Side-chain swaps in a nanobody against a chemoreceptor zinc-binding domain

The starting design is a 122-residue nanobody (VHH) that rests its framework, CDR2 and CDR3 against a mostly helical surface of a chemoreceptor zinc-binding domain-containing protein from Pseudomonadota. All structures and outcomes here are a prediction model's view of the interface, and none was measured.

Target sequence: MDFDAAIAAHADWKVNFRIALATHSTVDAQRACSDKICVLGHWLHGEARSKLAGDKTYLQCVEAHRDFHEAAGEVAGAINRRDFQRAADMIDVGSKFHDASMRVAVAVRRLKTLAPA

Starting nanobody: AVQLQASGGGFVQPGGSLRLSCAASGFTSSIYGMGWFRQAPGKEREFVSYILISDGSTYYEDSVKGRFTISRDNSKNTVYLQMNSLRAEDTATYYCAARTGKLNIRGTKIYWGQGTQVTVSS

Backbone model:
């Protein structure tokens, strides 16, 4: 698992949302809200589940990742309804999306530390 | 091979100016937009500025409006960030980004440069 790439890929969601807000463009809400489509999601629900079952850091990552995609889906929905001010607030500091994004990055960095021999 | 080559960073005193450039090469698909992001140590990468290729529309993060100007040379696939009235809080690694697809998650294609360091200190 490339943990740095996973962090970057989730940070790219925030980038895509900021670009969509700036340009008044639509996004794919169905893909934004799914925690199983991305590379990290496949790894968390596959290989990592069997190897790290019960591990506290793993479980925190699964929760943070799910929370991230739930929040991402809500942001994408607001963007697609053209509720741009609400969507901007939903990604700003203190938001559910911002907090979940930070928790995913922290959890993935901790998993990276556990994975190296 | 796709490359984004960022340059123009450096050390500058508060109130000074720098001009960043980012040259795109190796792209076989059309670039839809280009922009700048920055990351200070211990912080998340944050949006700075973006330009749409189709109509040249420009966008800025609130804290840089009026100080930074993004522009593009269409003939060279190069974007520039003119940074004026620099402040200590502008200190960061600045990353150029390019998008080759529309905003959707299938095949989202954001390409990143290596970054260029900007340090604002007396």
């Amino acid at each position: 698992m490339d943990f740095d790439a996973a962090i970057a890929a989730h940070a790219d969601w925030k980038v895509n949302f900021r670009i969509a807000l700036a340009t008044h463009s639509t996004v794919d809400a169905q893909r934004a809200c799914s925690d199983k489509i991305c590379v990290l999601g496949h790894w968390l629900h596959g290989e990592a589940r069997s190897k790290l079952a019960g591990d506290k850091t793993y479980l925190q990552c699964v929760e943070a990742h799910r929370d991230f995609h739930e929040a991402a889906g809500e942001v994408a929905g607001a963007i697609n309804r053209r509720d741009f001010q609400r969507a901007a607030d939903m990604i700003d500091v203190g938001s559910k999306f911002h907090d979940a994004s930070m928790r995913v990055a922290v959890a993935v960095r901790r998993l990276k530390t556990l994975a190296p021999a | 091979a796709v490359q984004l080559q960022a340059s123009g960073g450096g050390f500058v005193q508060p109130g000074g100016s720098l001009r960043l450039s980012c040259a795109a090469s190796g792209f076989t698909s059309s670039i839809y937009g280009m922009g700048w992001f920055r990351q200070a140590p211990g912080k998340e990468r944050e949006f700075v500025s973006y330009i749409l290729i189709s109509d040249g529309s420009t966008y800025y993060e609130d804290s840089v409006k009026g100080r930074f100007t993004i522009s593009r040379d269409n003939s060279k696939n190069t974007v520039y960030l003119q940074m004026n009235s620099l402040r200590a809080e502008d200190t960061a690694t600045y990353y150029c980004a390019a998008r080759t697809g529309k905003l959707n998650i299938r095949g989202t294609k954001i390409y990143w440069g290596q970054g260029t360091q900007v340090t604002v200190s007396s």

Numbering is sequential along each chain and follows no antibody scheme. In the framework, F37 and W112 cover target V15, W112 hydrogen-bonds to target D12, and E44 forms a salt bridge with target K14. In CDR2, Y50, L52 and Y59 lie along target I19, A22 and T23. CDR3 sets L103 and I110 against the same helix and places R106 near the like charge of target R31.

Every swap is in the nanobody. Each step is compared with the parent, the best design so far, and its swaps are carried forward only if it ranks higher.

Step 1 makes Y50→V in CDR2, where the tyrosine rests on target I19. The variant ranks lower. The model cannot place it confidently, possibly because valine is too short to cover the hydrophobic surface that the ring reaches.

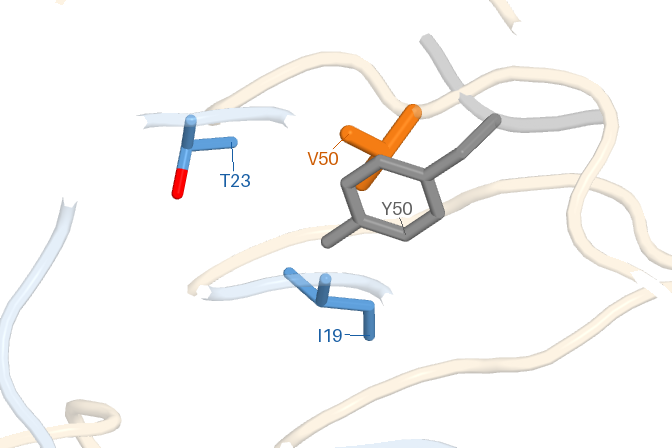
Y50→V near target I19 and T23, with the old side chain gray, the new one orange and target residues blue. Each close-up shows one of several predicted models, with close polar atoms joined by dashes; some don't hold up in repeat predictions, and the text doesn't count them.

Step 2 makes I105→L at a CDR3 residue that only grazes target D28. The swap is expected to enhance affinity, and the variant becomes the parent. The leucine has no stable contact, but framework F37 now reaches target I19 and E44 hydrogen-bonds to target H98. The benefit may therefore come indirectly, from how the nanobody sits.

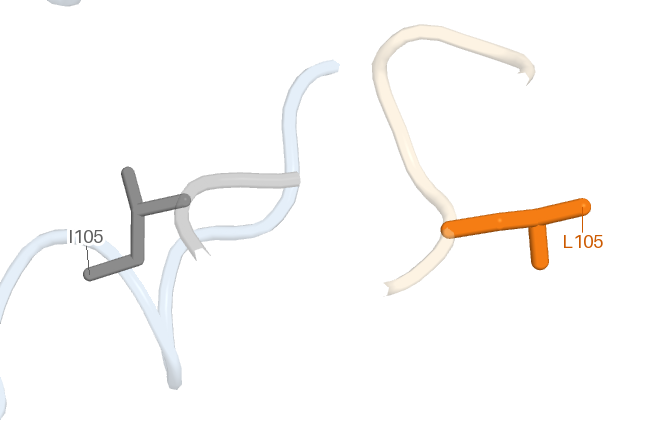
I105→L, with the old binder laid onto the new pose and no target residue near enough to draw.

Step 3 tries N104→D in CDR3, where the asparagine hydrogen-bonds to target T26 and lies against T26 and V27. The ranking is essentially unchanged, so the parent stays. Aspartate holds none of these contacts steadily, which suggests that they contribute little.

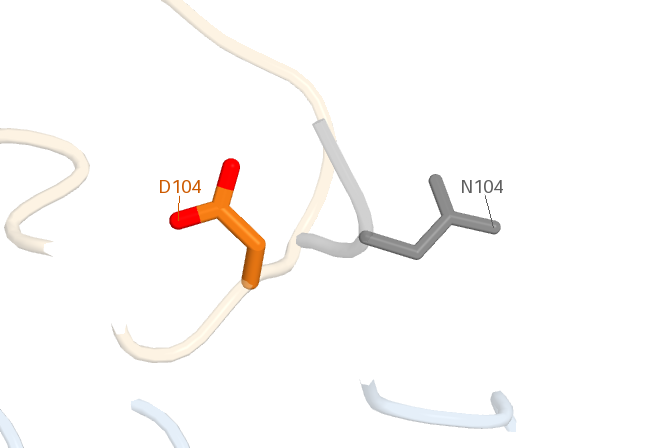
N104→D, with the old binder laid onto the new pose and no target residue in drawing range.

Step 4, Y59→N, replaces a CDR2 ring lying over target A22 and T23. It is computed to be strongly unfavorable, and no reliable pose emerges. A small polar amide is probably a poor substitute for a broad aromatic face over these short side chains.

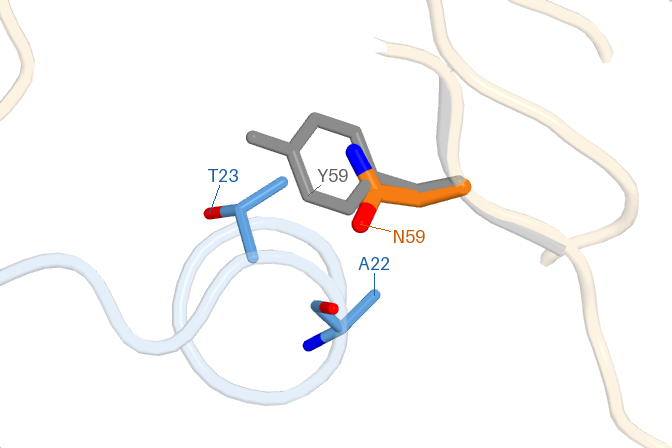
Y59→N beside target A22 and T23.

Step 5 makes N104→F, removing the amide that bonds to target T26 and touches V27. This is expected to hurt. The phenylalanine finds no steady partner, and framework W112 loses its hydrogen bond to target D12. Since aspartate is tolerated, the bulky ring is a likelier cause than the missing asparagine contacts.

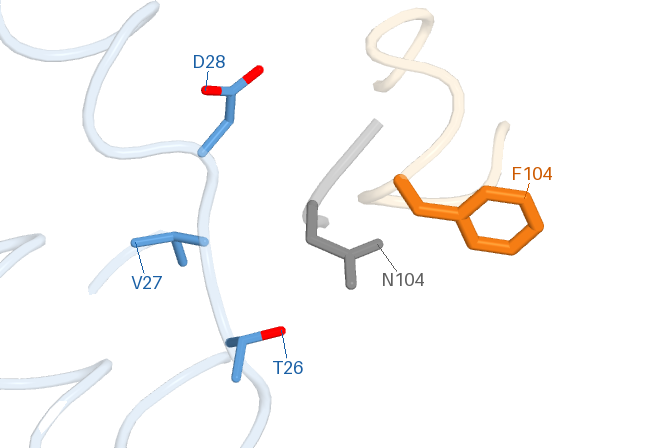
N104→F beside target T26, V27 and D28.

Step 6 introduces I110→W in CDR3, where isoleucine sits against target D12 and V15. The swap is expected to reduce affinity. The resulting pose is uncertain, perhaps because an indole is too large to fit against the helix here.

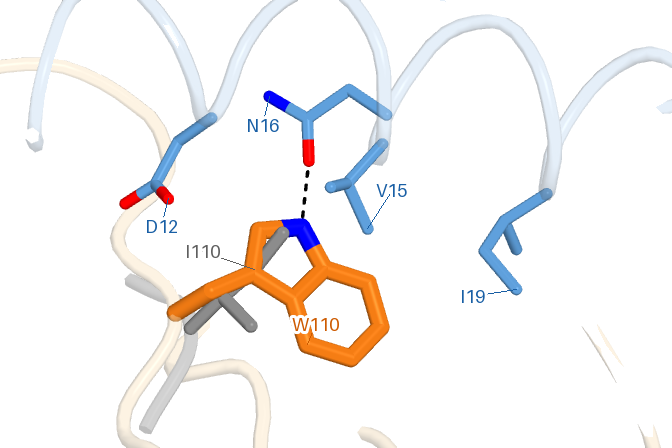
I110→W with target D12, V15, N16 and I19.

Step 7 pairs N104→I with I110→T, changing the residues that meet target T26 and V27 and target D12 and V15, respectively. The pair ranks lower and yields no dependable pose. Threonine offers target V15 less hydrophobic surface, which may matter, but the two effects cannot be separated.

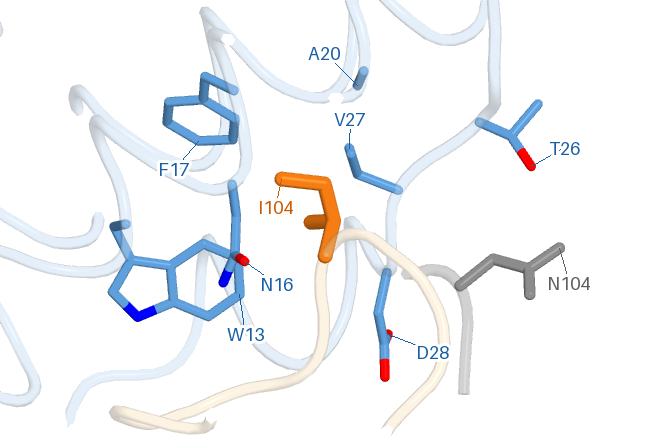
N104→I, with the variant laid onto the earlier pose, among target W13, N16, F17, A20, T26, V27 and D28.

Step 8 combines Y50→T and N104→G. In the parent, the tyrosine covers target I19 and T23, and the asparagine bonds to target T26. Predicted affinity falls sharply, and the model settles on no clear placement. Loss of the ring, added loop flexibility from glycine, or both could be responsible.

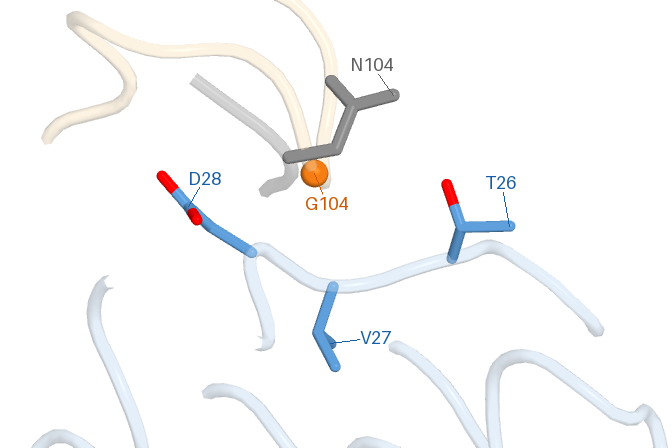
N104→G beside target T26, V27 and D28.

Step 9 makes L103→I and I110→S in CDR3. The leucine touches target N16, I19 and A20, while the isoleucine touches target D12 and V15. The variant ranks far lower and cannot be placed with confidence. Altering two hydrophobic contacts at once plausibly loosens the loop's fit along the helix.

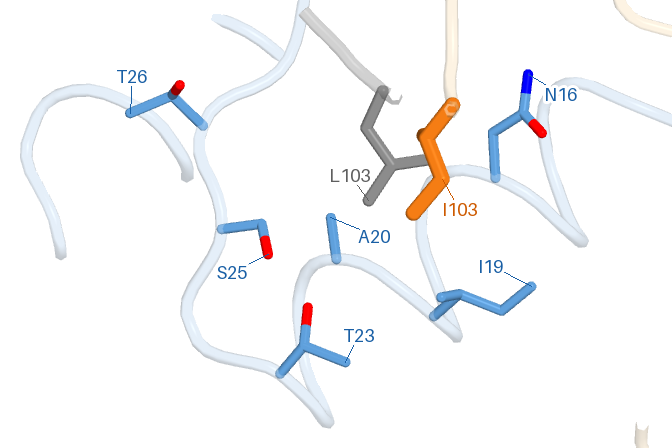
L103→I with target N16, I19, A20, T23, S25 and T26.

Step 10 applies N104→L and I110→K, again at the contacts with target T26 and V27 and with target D12 and V15. The combination is expected to hurt considerably. With no trustworthy pose, one can only suggest that a charge beside target V15 costs more than pairing with target D12 might return. The leucine may also contribute.

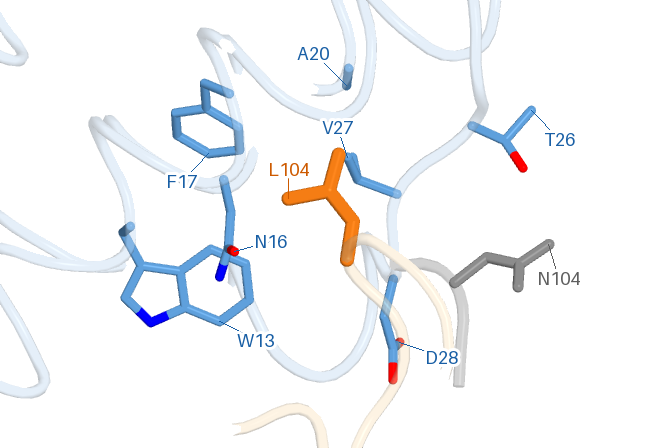
N104→L, with the variant laid onto the earlier pose, among target W13, N16, F17, A20, T26, V27 and D28.

Step 11 joins L103→K, at the contact with target N16, I19 and A20, to N104→H, at the contact with target T26 and V27. The result is computed to be about neutral, and neither swap is kept. Lysine only brushes target S25 and T26, while histidine retains the hydrogen bond to T26. Nanobody L105 gains contact with target N16 and V27, perhaps making up for the missing leucine.

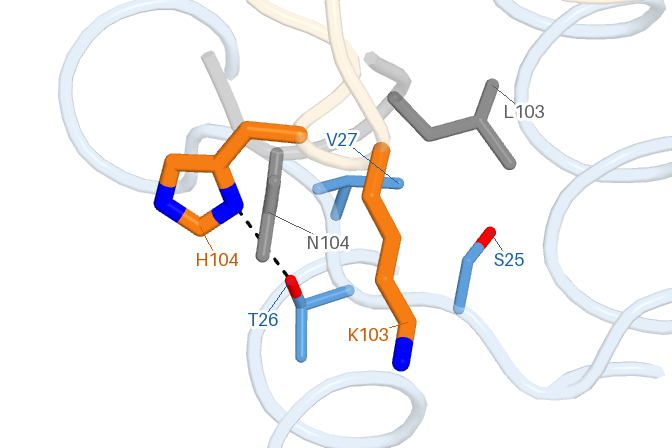
L103→K and N104→H near target S25, T26 and V27, with the old binder laid onto the new pose.

Step 12 makes L52→K in CDR2 and R106→A in CDR3. In this parent the leucine has no stable contact, and the arginine skims target D28 and R31. The variant ranks higher and becomes the parent.

The lysine lightly touches target T23 and S25, while the alanine nestles against target W13 and V27. Nanobody N104 gains a backbone-to-backbone hydrogen bond with target D28, T108 gains a backbone hydrogen bond to target N16, and L103 meets target S25, although W112 loses its bond to target D12. Removing a long cation from beside target R31 may let CDR3 settle closer, but neither swap is tested alone.

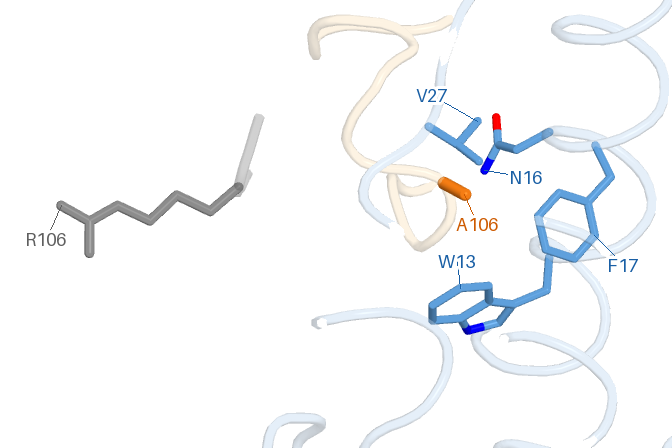
R106→A with target W13, N16, F17 and V27, with the old binder laid onto the new pose.

Step 13, L105→I, restores the starting residue where leucine now makes only glancing contact with target R31. The swap is computed to be favorable and is carried forward. Isoleucine lies against target R31, while nanobody L103 leaves target I19. The preference is the opposite of that in step 2, which suggests that the better shape at 105 depends on how the surrounding loop sits.

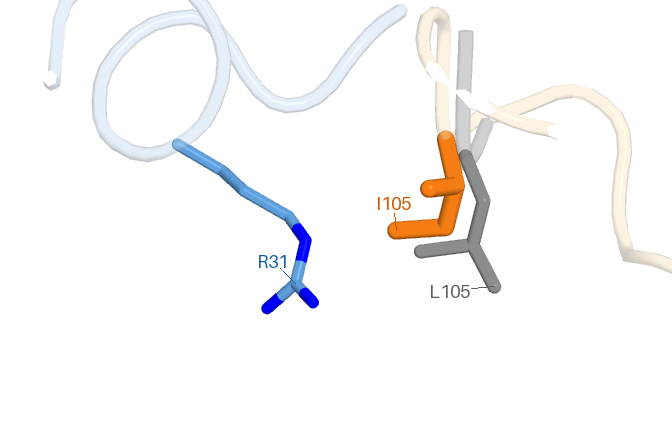
L105→I beside target R31.

Step 14 couples Y50→W, over target I19 and T23, with N104→G, at the backbone bond to target D28. Together they are expected to reduce affinity. Tryptophan keeps target I19 but not T23, and glycine preserves the backbone bond, which needs no side chain. Nanobody L103 regains target I19 as I105 loses target R31. Either the larger ring or a looser loop could account for the decline.

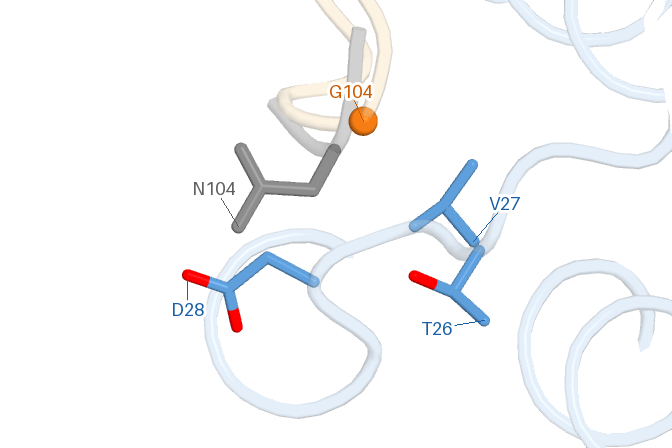
N104→G with target T26, V27 and D28.

Step 15 tests K52→Q, where the lysine just reaches target S25. This variant ranks lower. Glutamine makes no lasting contact. Lysine's charge or length may be useful, but so faint a contact does not explain the difference.

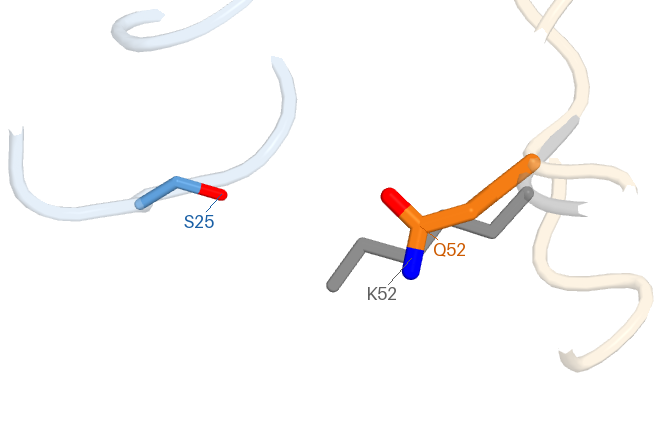
K52→Q beside target S25.

Step 16 makes A106→Q. In the parent, the alanine fits against target W13 and F17 and makes a backbone hydrogen bond to target N16. The swap is expected to reduce affinity greatly. Glutamine lies against target R31 instead, while nanobody N104 loses its bond with target D28 and I105 loses target R31. A hydrogen bond gained between framework E44 and target H98 does not compensate. The aromatic site seems to have room only for a small residue, as arginine also stays outside it.

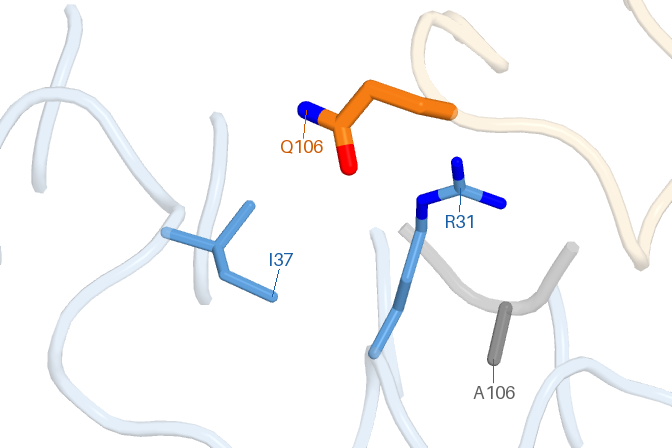
A106→Q near target R31 and I37, with the old binder laid onto the new pose.

Step 17 combines K52→M, at the faint contact with target S25, and R99→T in CDR3, where arginine hydrogen-bonds to target N16 and leans on I19. The pair is computed to be highly unfavorable. Methionine meets target T23, and threonine scarcely reaches target I19. Nanobody N104 loses its bond with target D28, and A106 loses its bond to target N16 and its contact with F17. The long arginine may help position the loop, though the swap at 52 could share the blame.

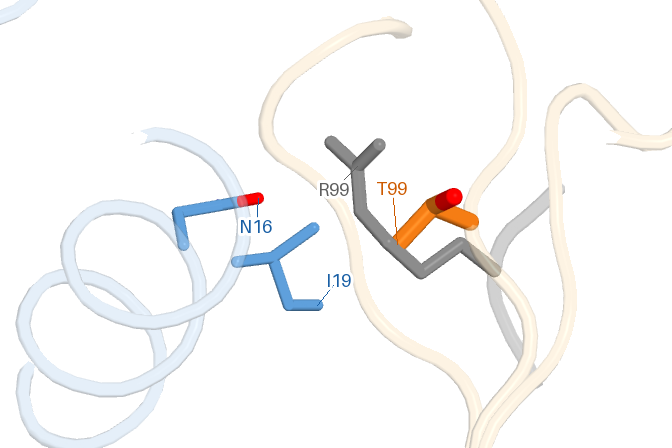
R99→T beside target N16 and I19.

Step 18 makes K109→A at a CDR3 lysine in marginal contact with target D12. The change is expected to hurt. The new alanine has no steady partner. Nanobody L103 gains target I19 and A20, but I105 loses target R31, and A106 loses target F17 and the bond to N16. The lysine may steady the loop through attraction to the acidic target D12.

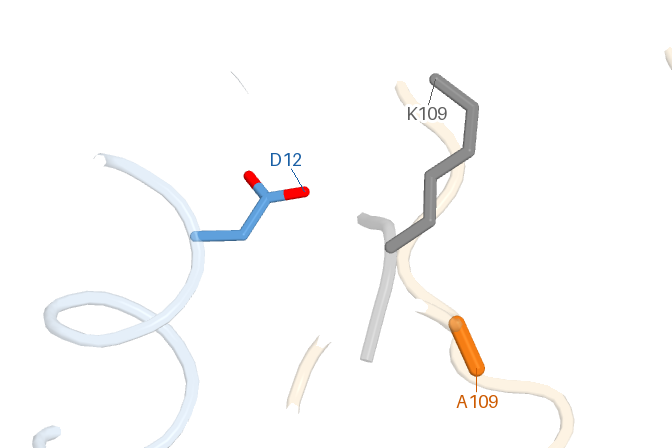
K109→A beside target D12.

The best design overall is the variant from step 13. It differs from the start only by L52→K and R106→A, because the two swaps at 105 cancel. It ranks far higher than the start, and its interface is predicted with moderate confidence.

Final nanobody: AVQLQASGGGFVQPGGSLRLSCAASGFTSSIYGMGWFRQAPGKEREFVSYIKISDGSTYYEDSVKGRFTISRDNSKNTVYLQMNSLRAEDTATYYCAARTGKLNIAGTKIYWGQGTQVTVSS

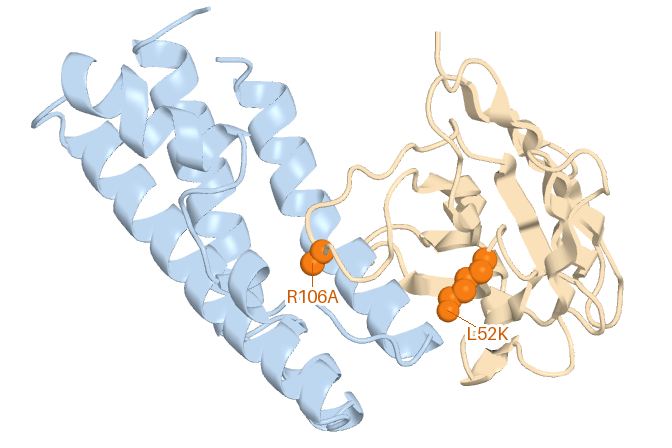
The whole final complex, with the target pale blue, the nanobody pale orange and side chains that differ from the start as orange spheres.

Against this target, the predictions favor aromatic and aliphatic cover along the helix from target D12 to T23. Nanobody F37, I110 and W112 surround target V15, while F47, Y50 and Y59 cover target I19, A22 and T23. Tyrosine at 50 and 59 and isoleucine at 110 are preferred in every comparison made. The framework contacts, including the salt bridge from E44 to target K14, are modelled but not tested by swaps.

In CDR3, the predictions favor a small residue at 106 against target W13 and F17, accompanied by isoleucine at 105 against target R31 and backbone hydrogen bonds to target N16 and D28. They also favor lysine at 52 and 109 despite the slight contacts there and, less certainly, arginine at 99. Position 104 tolerates some polar replacements, at least before the loop shifts. The changes to avoid are shrinking the CDR2 tyrosines, putting phenylalanine at 104 or tryptophan at 110, and placing a long side chain at 106.